An arginine on a loop stands out at this site: in the starting model, the antibody meets it with a salt bridge, a hydrogen bond to its backbone and a nonpolar side chain. Beside it lie helices bearing both hydrophobic and polar residues. The target is an HTH luxR-type domain-containing protein from Actinomycetota, possibly just one domain of it.

Target sequence: MRALLSRPATSPEGITPRTENPDGLTDRESEVVTLIAQGLSNQQIARSLVVGVSTVKTHINHILAKTGCRDRAAVVAYAYRLGLA

Starting antibody Fv: VH: EVQLVQSGAEVKKPGSSVKVSCKASGGTFSKYETSWVRQAPGQGLEWMGAILVSRGTINYAQKFQGRVTITADESTSTAYMELSSLRSEDTAVYYCARDLGEDYGGFYWGQGTLVTVSS VL: NFMLTQPHSVSESPGKTVTISCTRSSGDVEFYFVQWYQQRPGSAPTTVIYEDDKRLSGVPDRFSGSIDSSSNSASLTISGLKTEDEADYYCQSGDVISKVDVFGGGTKLTVL

The two are predicted to dock like this:
Amino acid sequence: MRALLSRPATSPEGITPRTENPDGLTDRESEVVTLIAQGLSNQQIARSLVVGVSTVKTHINHILAKTGCRDRAAVVAYAYRLGLA
Amino acid sequence: EVQLVQSGAEVKKPGSSVKVSCKASGGTFSKYETSWVRQAPGQGLEWMGAILVSRGTINYAQKFQGRVTITADESTSTAYMELSSLRSEDTAVYYCARDLGEDYGGFYWGQGTLVTVSS
Amino acid sequence: NFMLTQPHSVSESPGKTVTISCTRSSGDVEFYFVQWYQQRPGSAPTTVIYEDDKRLSGVPDRFSGSIDSSSNSASLTISGLKTEDEADYYCQSGDVISKVDVFGGGTKLTVL
């Protein structure tokens, strides 16, 4: 839910679900963000997730489009700001 | 089989417009992005813009913003690029290209359309 | 936006290996896909490599693509060089945020 960045705690249940990912990231995309923040290369991420490197890059492209990050440093900062790392 | 067939060469006067067509066969037309790329004589490839019908998105290179219009007709599987206010430096071969992803093994190019702008 | 920088020309003898570089000016190259196109004189471009290292159907396995994060560049490597490989080669990549594509300036490969 993109609203996670604005005010997650205004609903009667408090926060938009603790399971919702920021900026509409899928669970797999959030996992990739976390792995980038841990310093893994695309190849290491691919091995960790048991997918091809092209699949990892497709996830990264979706992450960049949804978050506005353009490089690794931005993704790392995003991950720590949002509690994904 | 994937094919992109473009309209024929055109000769235009400065200040006029040109509309180049690109008919695609093979694959679902609306699912895949169509890009327009030009090449002036002796020069490299220059991206002009792209359309992805399934997402309703059209993007233009900043250099051409305001002069280029990219459209598509799903019923005929045809993309169009119109460039207005033509100048002599717009003389080029205009290509369409389609990204068919892993379904069809990558990118495919049309044969090119020569547009000559002269007085 | 960003630029992709290629050498203007490279040359090598038949049977040898040549590498053509493509350096991205901003954003990490490892985060974006790189394509490589071949263009023979008088012809439309044809795709050689897509998604960094995948060969288009019919492209010989002596053509390979790679990414080097430390130099922020992509490379096209052609081994077993043949005279028919003499052509212009262009890299291409994009920016998914601004939704633009950029071509490198092109490299003329001469096979001596």

All structures and binding outcomes here are computed rather than measured, and may be mistaken. H: and L: mark the binder's heavy and light chains, target residues have no prefix, and numbering is sequential along each chain. Each variant is compared with its parent, the best design so far.

## Variant 1

Problem: What happens to binding in the L:Y32D variant?

Solution: It likely drops sharply, so the parent stays. In CDR-L1, L:Tyr32 rests against Leu64 and hydrogen-bonds to the Arg70 backbone, while its own backbone bonds to Lys57. The variant has no reliable pose. Aspartate is probably too short and polar to replace the ring.

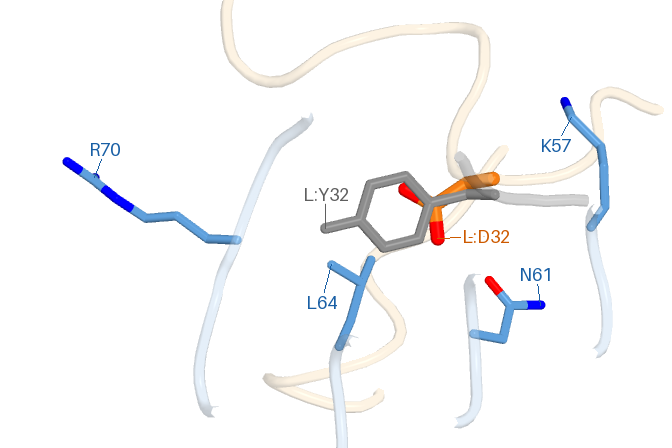
L:Y32D near Lys57, Leu64 and Arg70, with the old side chain gray, the new one orange and target residues blue. Dashes in these pictures mark polar contacts in a single prediction; only those that persist from model to model count as bonds in the text.

## Variant 2

Problem: If we introduce H:E102A + L:F31E + L:E51G, should the binder improve?

Solution: No, expect a steep decline; the parent is kept. L:Phe31 sits among Ile36, Ile60, Leu64, Asp71 and Arg72, whereas the two original glutamates only graze Ser54. The variant cannot be placed with confidence. Putting a charge into that largely hydrophobic patch is the likeliest cause, though it is not tested alone.

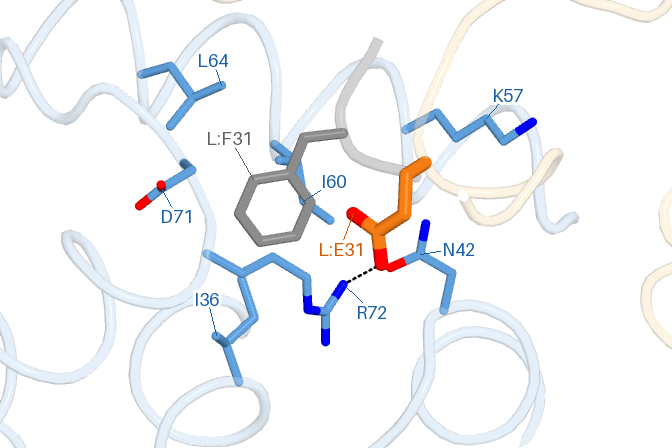
L:F31E among target residues including Ile36, Ile60 and Leu64.

## Variant 3

Problem: Does L:I97V + L:S98R + L:D101I hurt binding?

Solution: No, it is predicted to help, and this becomes the parent. In CDR-L3, L:Val97 keeps isoleucine's contacts with Leu64, Gly68 and Arg70. L:Arg98 lies against Arg70, which serine only brushed, although their like charges come close. L:Ile101 reaches Met1 and Leu4, where aspartate had no steady partner, and L:Glu30 gains packing against Asn42. The added packing may outweigh the repulsion, but no single mutation can be credited.

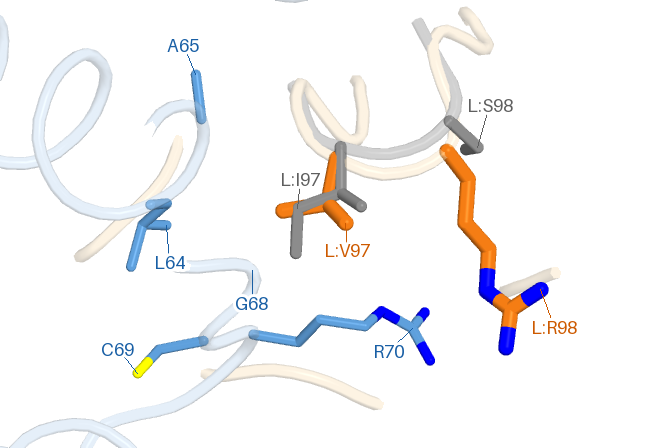
L:I97V + L:S98R near Leu64, Gly68 and Arg70, with the old binder laid onto the new pose.

## Variant 4

Problem: Which direction does binding move with H:L52V + H:F107H + L:F33L?

Solution: Far downward, by prediction, so the parent stands. H:Leu52 normally contacts Leu5, H:Phe107 meets Met1 and Arg2, and L:Phe33 covers Ser54, Lys57 and Thr58. No dependable pose emerges afterward. Each replacement is smaller or more polar, so lost packing is a plausible cause.

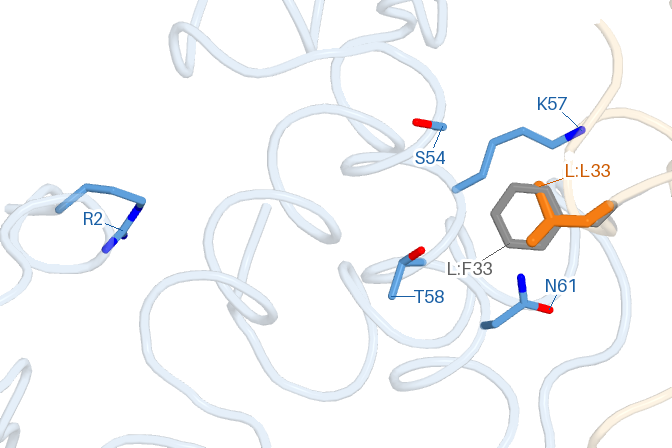
L:F33L beside Ser54, Lys57 and Thr58.

## Variant 5

Problem: Should H:R55L + L:Y32Q + L:I101L bind worse than the parent?

Solution: Yes, it is expected to bind far worse and is dropped. H:Arg55 hardly reaches Ser6, but L:Tyr32 spans Leu64 and the Arg70 backbone, and L:Ile101 touches Met1 and Leu4. The new contacts are too uncertain to read. Glutamine can form hydrogen bonds but lacks tyrosine's broad ring, which may be the main loss.

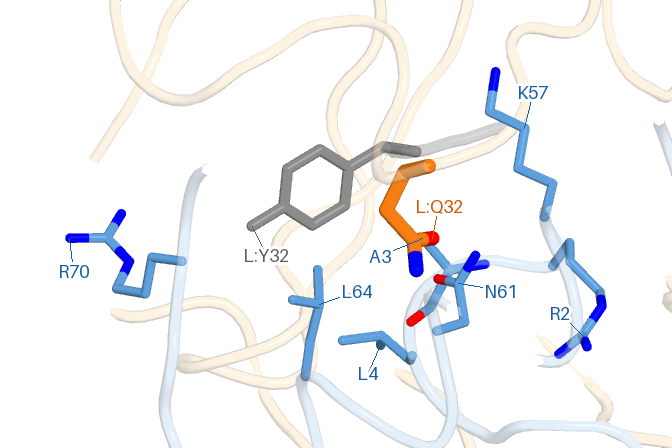
L:Y32Q near Lys57, Leu64 and Arg70, with the variant laid onto the parent's pose.

## Variant 6

Problem: Is it correct to say that H:Y104F outperforms the parent?

Solution: No, predicted binding is on par, and the parent is retained. Neither ring at this CDR-H3 position makes steady target contact, so the hydroxyl probably matters little in this pose.

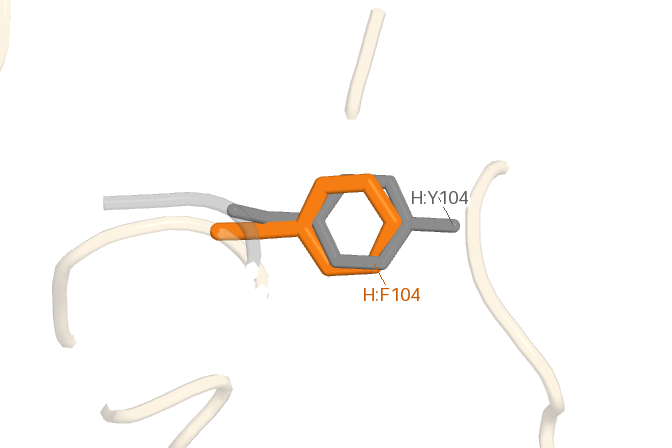
H:Y104F, with no target residue close enough to draw.

## Variant 7

Problem: What happens to binding with H:G101R + L:D28N + L:V96L?

Solution: It likely goes down, and the variant is set aside. L:Asn28 keeps aspartate's hydrogen bond to the Arg72 backbone but loses contact with Asp71. L:Val96 fits against Asn61, Leu64 and Ala65, whereas leucine holds none of them. H:Arg101 skims Thr58, where glycine had no steady contact. The pose shifts, and packing of L:Glu30 against Asn42 and L:Val97 against Arg70 disappears. Leucine may fit valine's space poorly.

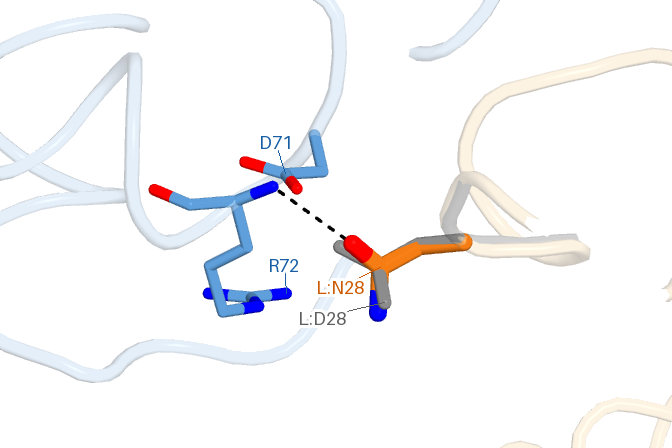
L:D28N beside Asp71 and Arg72.

## Variant 8

Problem: If we introduce H:E102Q, should we expect improvement?

Solution: No, expect no meaningful change, so the parent stays. Glutamate brushes Ser54, and glutamine touches Thr58 just as lightly. The charge at this peripheral CDR-H3 position seems unimportant.

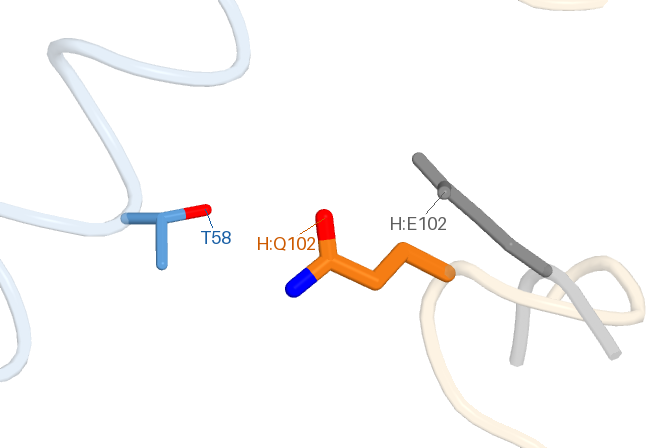
H:E102Q near Thr58, with the old binder laid onto the new pose.

## Variant 9

Problem: Does H:R55Q + L:Y32Q + L:V97K hurt binding?

Solution: Yes, it hurts predicted binding severely, and nothing is carried forward. H:Arg55 has only a glancing contact with Ser6, but L:Tyr32 and L:Val97 both engage Leu64 and Arg70. The variant yields no trustworthy pose. Losing the ring and placing a positive lysine near Arg70 could both contribute.

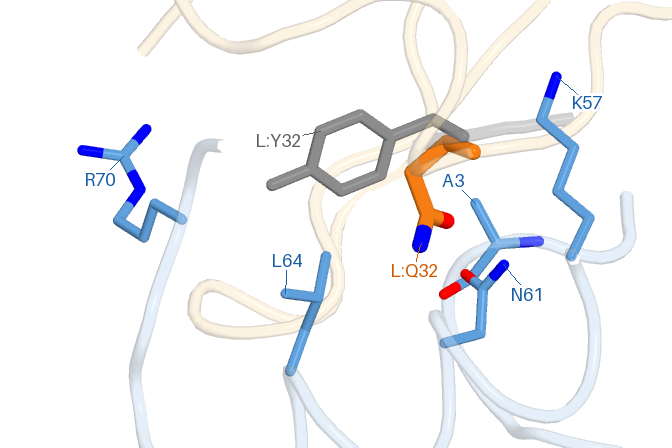
L:Y32Q near Asn61, Leu64 and Arg70, with the variant laid onto the parent's pose.

## Variant 10

Problem: Which direction does binding move with H:G101K?

Solution: Upward, by prediction, and this becomes the parent. Neither glycine nor lysine contacts the target steadily, so direct contacts do not explain the gain. The pose shifts, perhaps because replacing a flexible glycine changes the shapes CDR-H3 prefers.

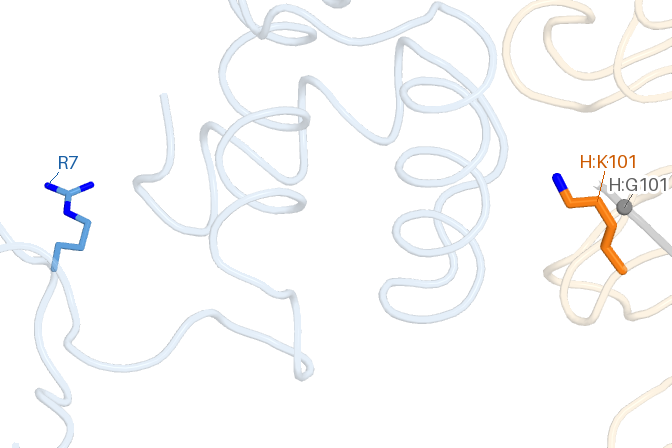
H:G101K with target Arg7.

## Variant 11

Problem: Should L:G27D + L:E30Q + L:F31Y bind worse than the parent?

Solution: Yes, far worse in the prediction, so the parent remains. L:Asp27 puts a negative charge near Asp71, which glycine only grazed. L:Gln30 still makes backbone hydrogen bonds but gives up the salt bridge to Arg72. L:Tyr31 retains Ile60, Asp71 and Arg72 while losing Ile36 and Leu64. The pose moves, and the links from L:Asp28 to Arg72 and L:Asp95 to Arg70 break. Poorer charge matching and a hydroxyl in the hydrophobic patch may share the blame.

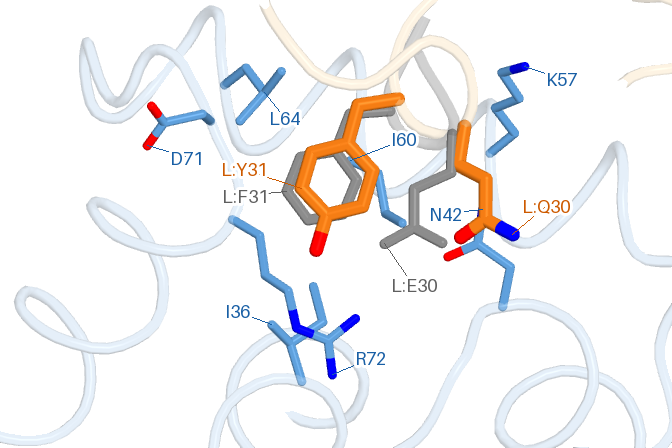
L:F31Y + L:E30Q near Ile36, Ile60, Leu64 and Arg72.

## Variant 12

Problem: Is it correct to say that L:D95E + L:V96F + L:R98D outperforms the parent?

Solution: No, it is predicted to underperform by a wide margin and is dropped. L:Glu95 preserves the salt bridge to Arg70, and L:Asp98 replaces a like-charge contact with a second bridge. However, L:Phe96 keeps only Asn61, losing Leu64 and Ala65, and L:Val97 also leaves Leu64. The extra charge pairing apparently cannot make up for disrupted nonpolar packing.

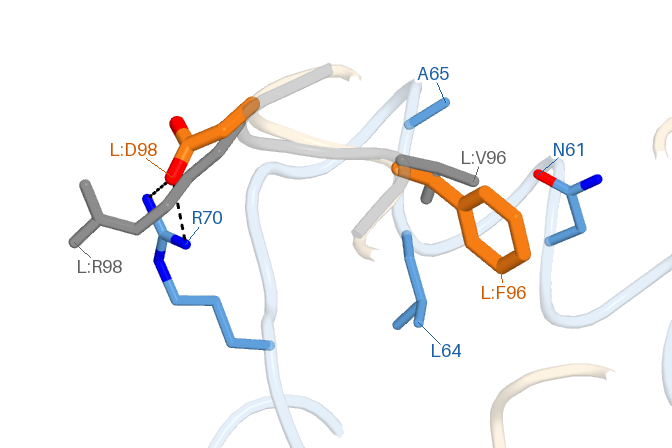
L:V96F + L:R98D near Asn61, Leu64, Ala65 and Arg70.

## Variant 13

Problem: What happens to binding with H:D103E + H:Y104F + L:R98L?

Solution: It likely goes up, and all three mutations are carried forward. H:Glu103 keeps aspartate's hydrogen bond to His62. H:Phe104 lies across Thr58, Asn61 and His62, where tyrosine met only Asn61. L:Leu98 stays against Arg70 without arginine's repulsion. Elsewhere, L:Ser26 gains a hydrogen bond to Arg70, though the positive L:Arg24 also comes close to it and L:Asp52 loses packing against Lys57. Since H:Y104F alone is neutral in an earlier parent, any benefit from it probably depends on its surroundings.

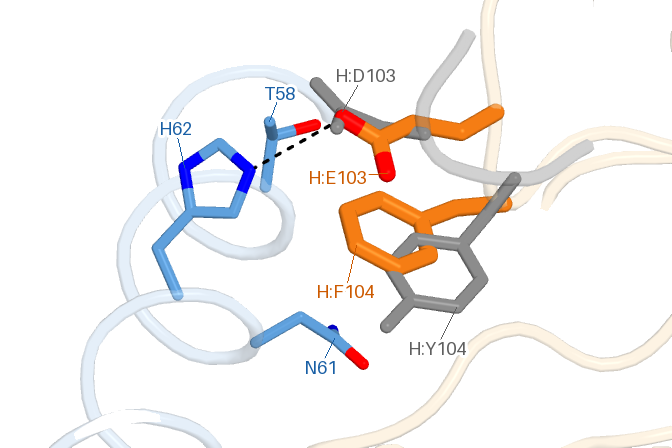
H:Y104F + H:D103E beside Thr58, Asn61 and His62.

## Variant 14

Problem: If we introduce H:F104Y + L:L56P + L:L98K, should the binder improve?

Solution: No, expect a decline; the parent is kept. H:Tyr104 loses phenylalanine's helix contacts, and L:Lys98 touches Arg70 but brings back a like charge. The hydrogen bonds from H:Glu103 to His62 and L:Ser26 to Arg70 vanish, while L:Arg24 parts from Arg70. Neither L:Leu56 nor proline has a steady target partner. Lost packing and renewed repulsion are plausible causes that cannot be separated here.

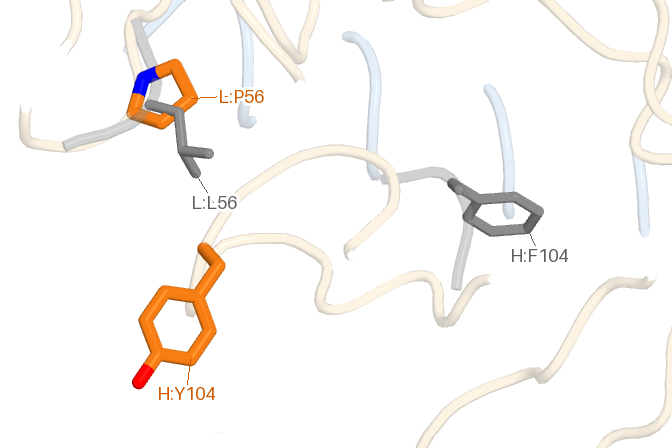
H:F104Y + L:L56P, with the old binder laid onto the new pose and no target residue close enough to draw.

## Variant 15

Problem: Does L:Y32D hurt binding in the current parent?

Solution: Yes, the predicted loss is large, so tyrosine stays. Aspartate keeps the backbone hydrogen bond to Lys57 but loses Leu64 and the Arg70 backbone. The pose shifts and L:Ser26 releases Arg70, while L:Glu30 gains contacts with Asn42 and L:Asp52 with Lys57. Because the Lys57 bond survives, this single mutation points to the tyrosine side chain as what matters.

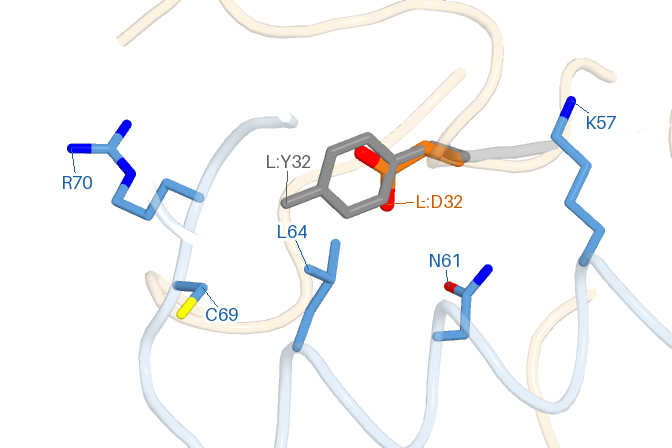
L:Y32D near Lys57, Leu64, Cys69 and Arg70.

## Variant 16

Problem: Which direction does binding move with H:T34I + H:E103D + L:V29I?

Solution: It is expected to move downward, so the parent stands. H:Asp103 still hydrogen-bonds to His62, H:Ile34 lacks steady contact as threonine did, and L:Ile29 grazes Lys57 as valine did. Yet the unchanged H:Phe104 loses Thr58, Asn61 and His62. The shorter acid may reposition its neighbor, although the other mutations could also reshape the loops.

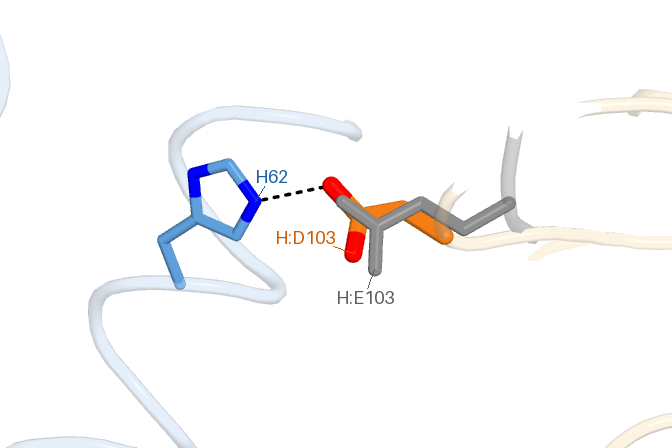
H:E103D beside His62.

## Variant 17

Problem: Should L:E30I + L:F33R + L:E51P bind worse than the parent?

Solution: Yes, it is predicted to bind far worse and is discarded. In the parent, L:Glu30 pairs with Arg72, L:Phe33 rests on Ser54 and Lys57, and L:Glu51 hydrogen-bonds to Ser54. The variant's placement is unresolved. Isoleucine cannot form the salt bridge, arginine may repel Lys57, and proline may distort CDR-L2.

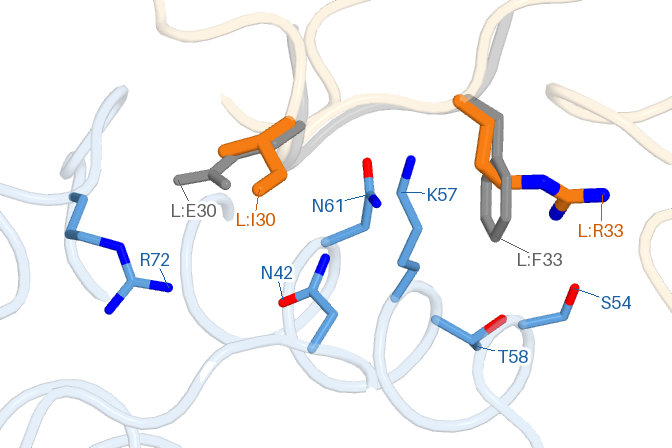
L:F33R + L:E30I near Ser54, Lys57 and Arg72, with the variant laid onto the parent's pose.

## What the target wants

Variant 13 is the best design overall, with a confidently modelled interface and far better predicted binding than the start. It carries H:G101K + H:D103E + H:Y104F + L:I97V + L:S98L + L:D101I.

Final sequence: VH: EVQLVQSGAEVKKPGSSVKVSCKASGGTFSKYETSWVRQAPGQGLEWMGAILVSRGTINYAQKFQGRVTITADESTSTAYMELSSLRSEDTAVYYCARDLKEEFGGFYWGQGTLVTVSS VL: NFMLTQPHSVSESPGKTVTISCTRSSGDVEFYFVQWYQQRPGSAPTTVIYEDDKRLSGVPDRFSGSIDSSSNSASLTISGLKTEDEADYYCQSGDVVLKVIVFGGGTKLTVL

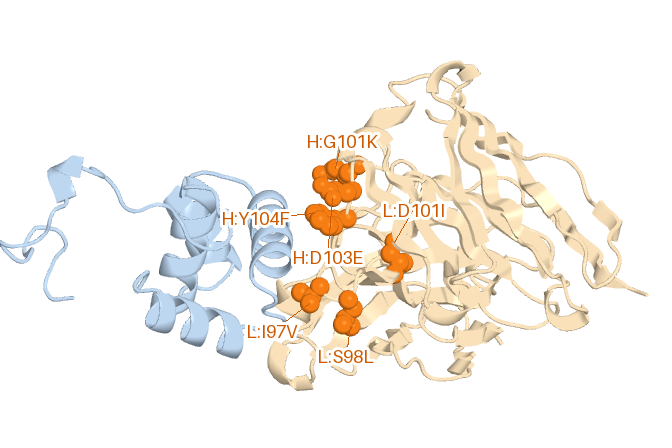
The whole final complex, with the target pale blue, the binder pale orange and side chains that differ from the start as orange spheres.

The predictions favor an interface carried mainly by the light chain. Its aromatic core is L:Phe31 against Ile36, Ile60 and Leu64, L:Tyr32 between Leu64 and the Arg70 backbone, and L:Phe33 over Ser54 and Lys57. Only the tyrosine is tested alone. Compact nonpolar residues, L:Val96 and L:Val97, complete the cover of Leu64.

Around that core, the favored designs pair acids with the target's basic residues: L:Glu30 with Arg72, L:Asp52 with Lys57 and L:Asp95 with Arg70. The predictions also favor H:Lys101, apparently indirectly, and the combination of H:Glu103 at His62, H:Phe104 on the helix and uncharged L:Leu98 beside Arg70.

They disfavor trading the aromatic core for small or charged side chains. With less certainty, since the mutations come in groups, they also argue against enlarging L:Val96, removing the charge of L:Glu30 and placing an acid next to Asp71.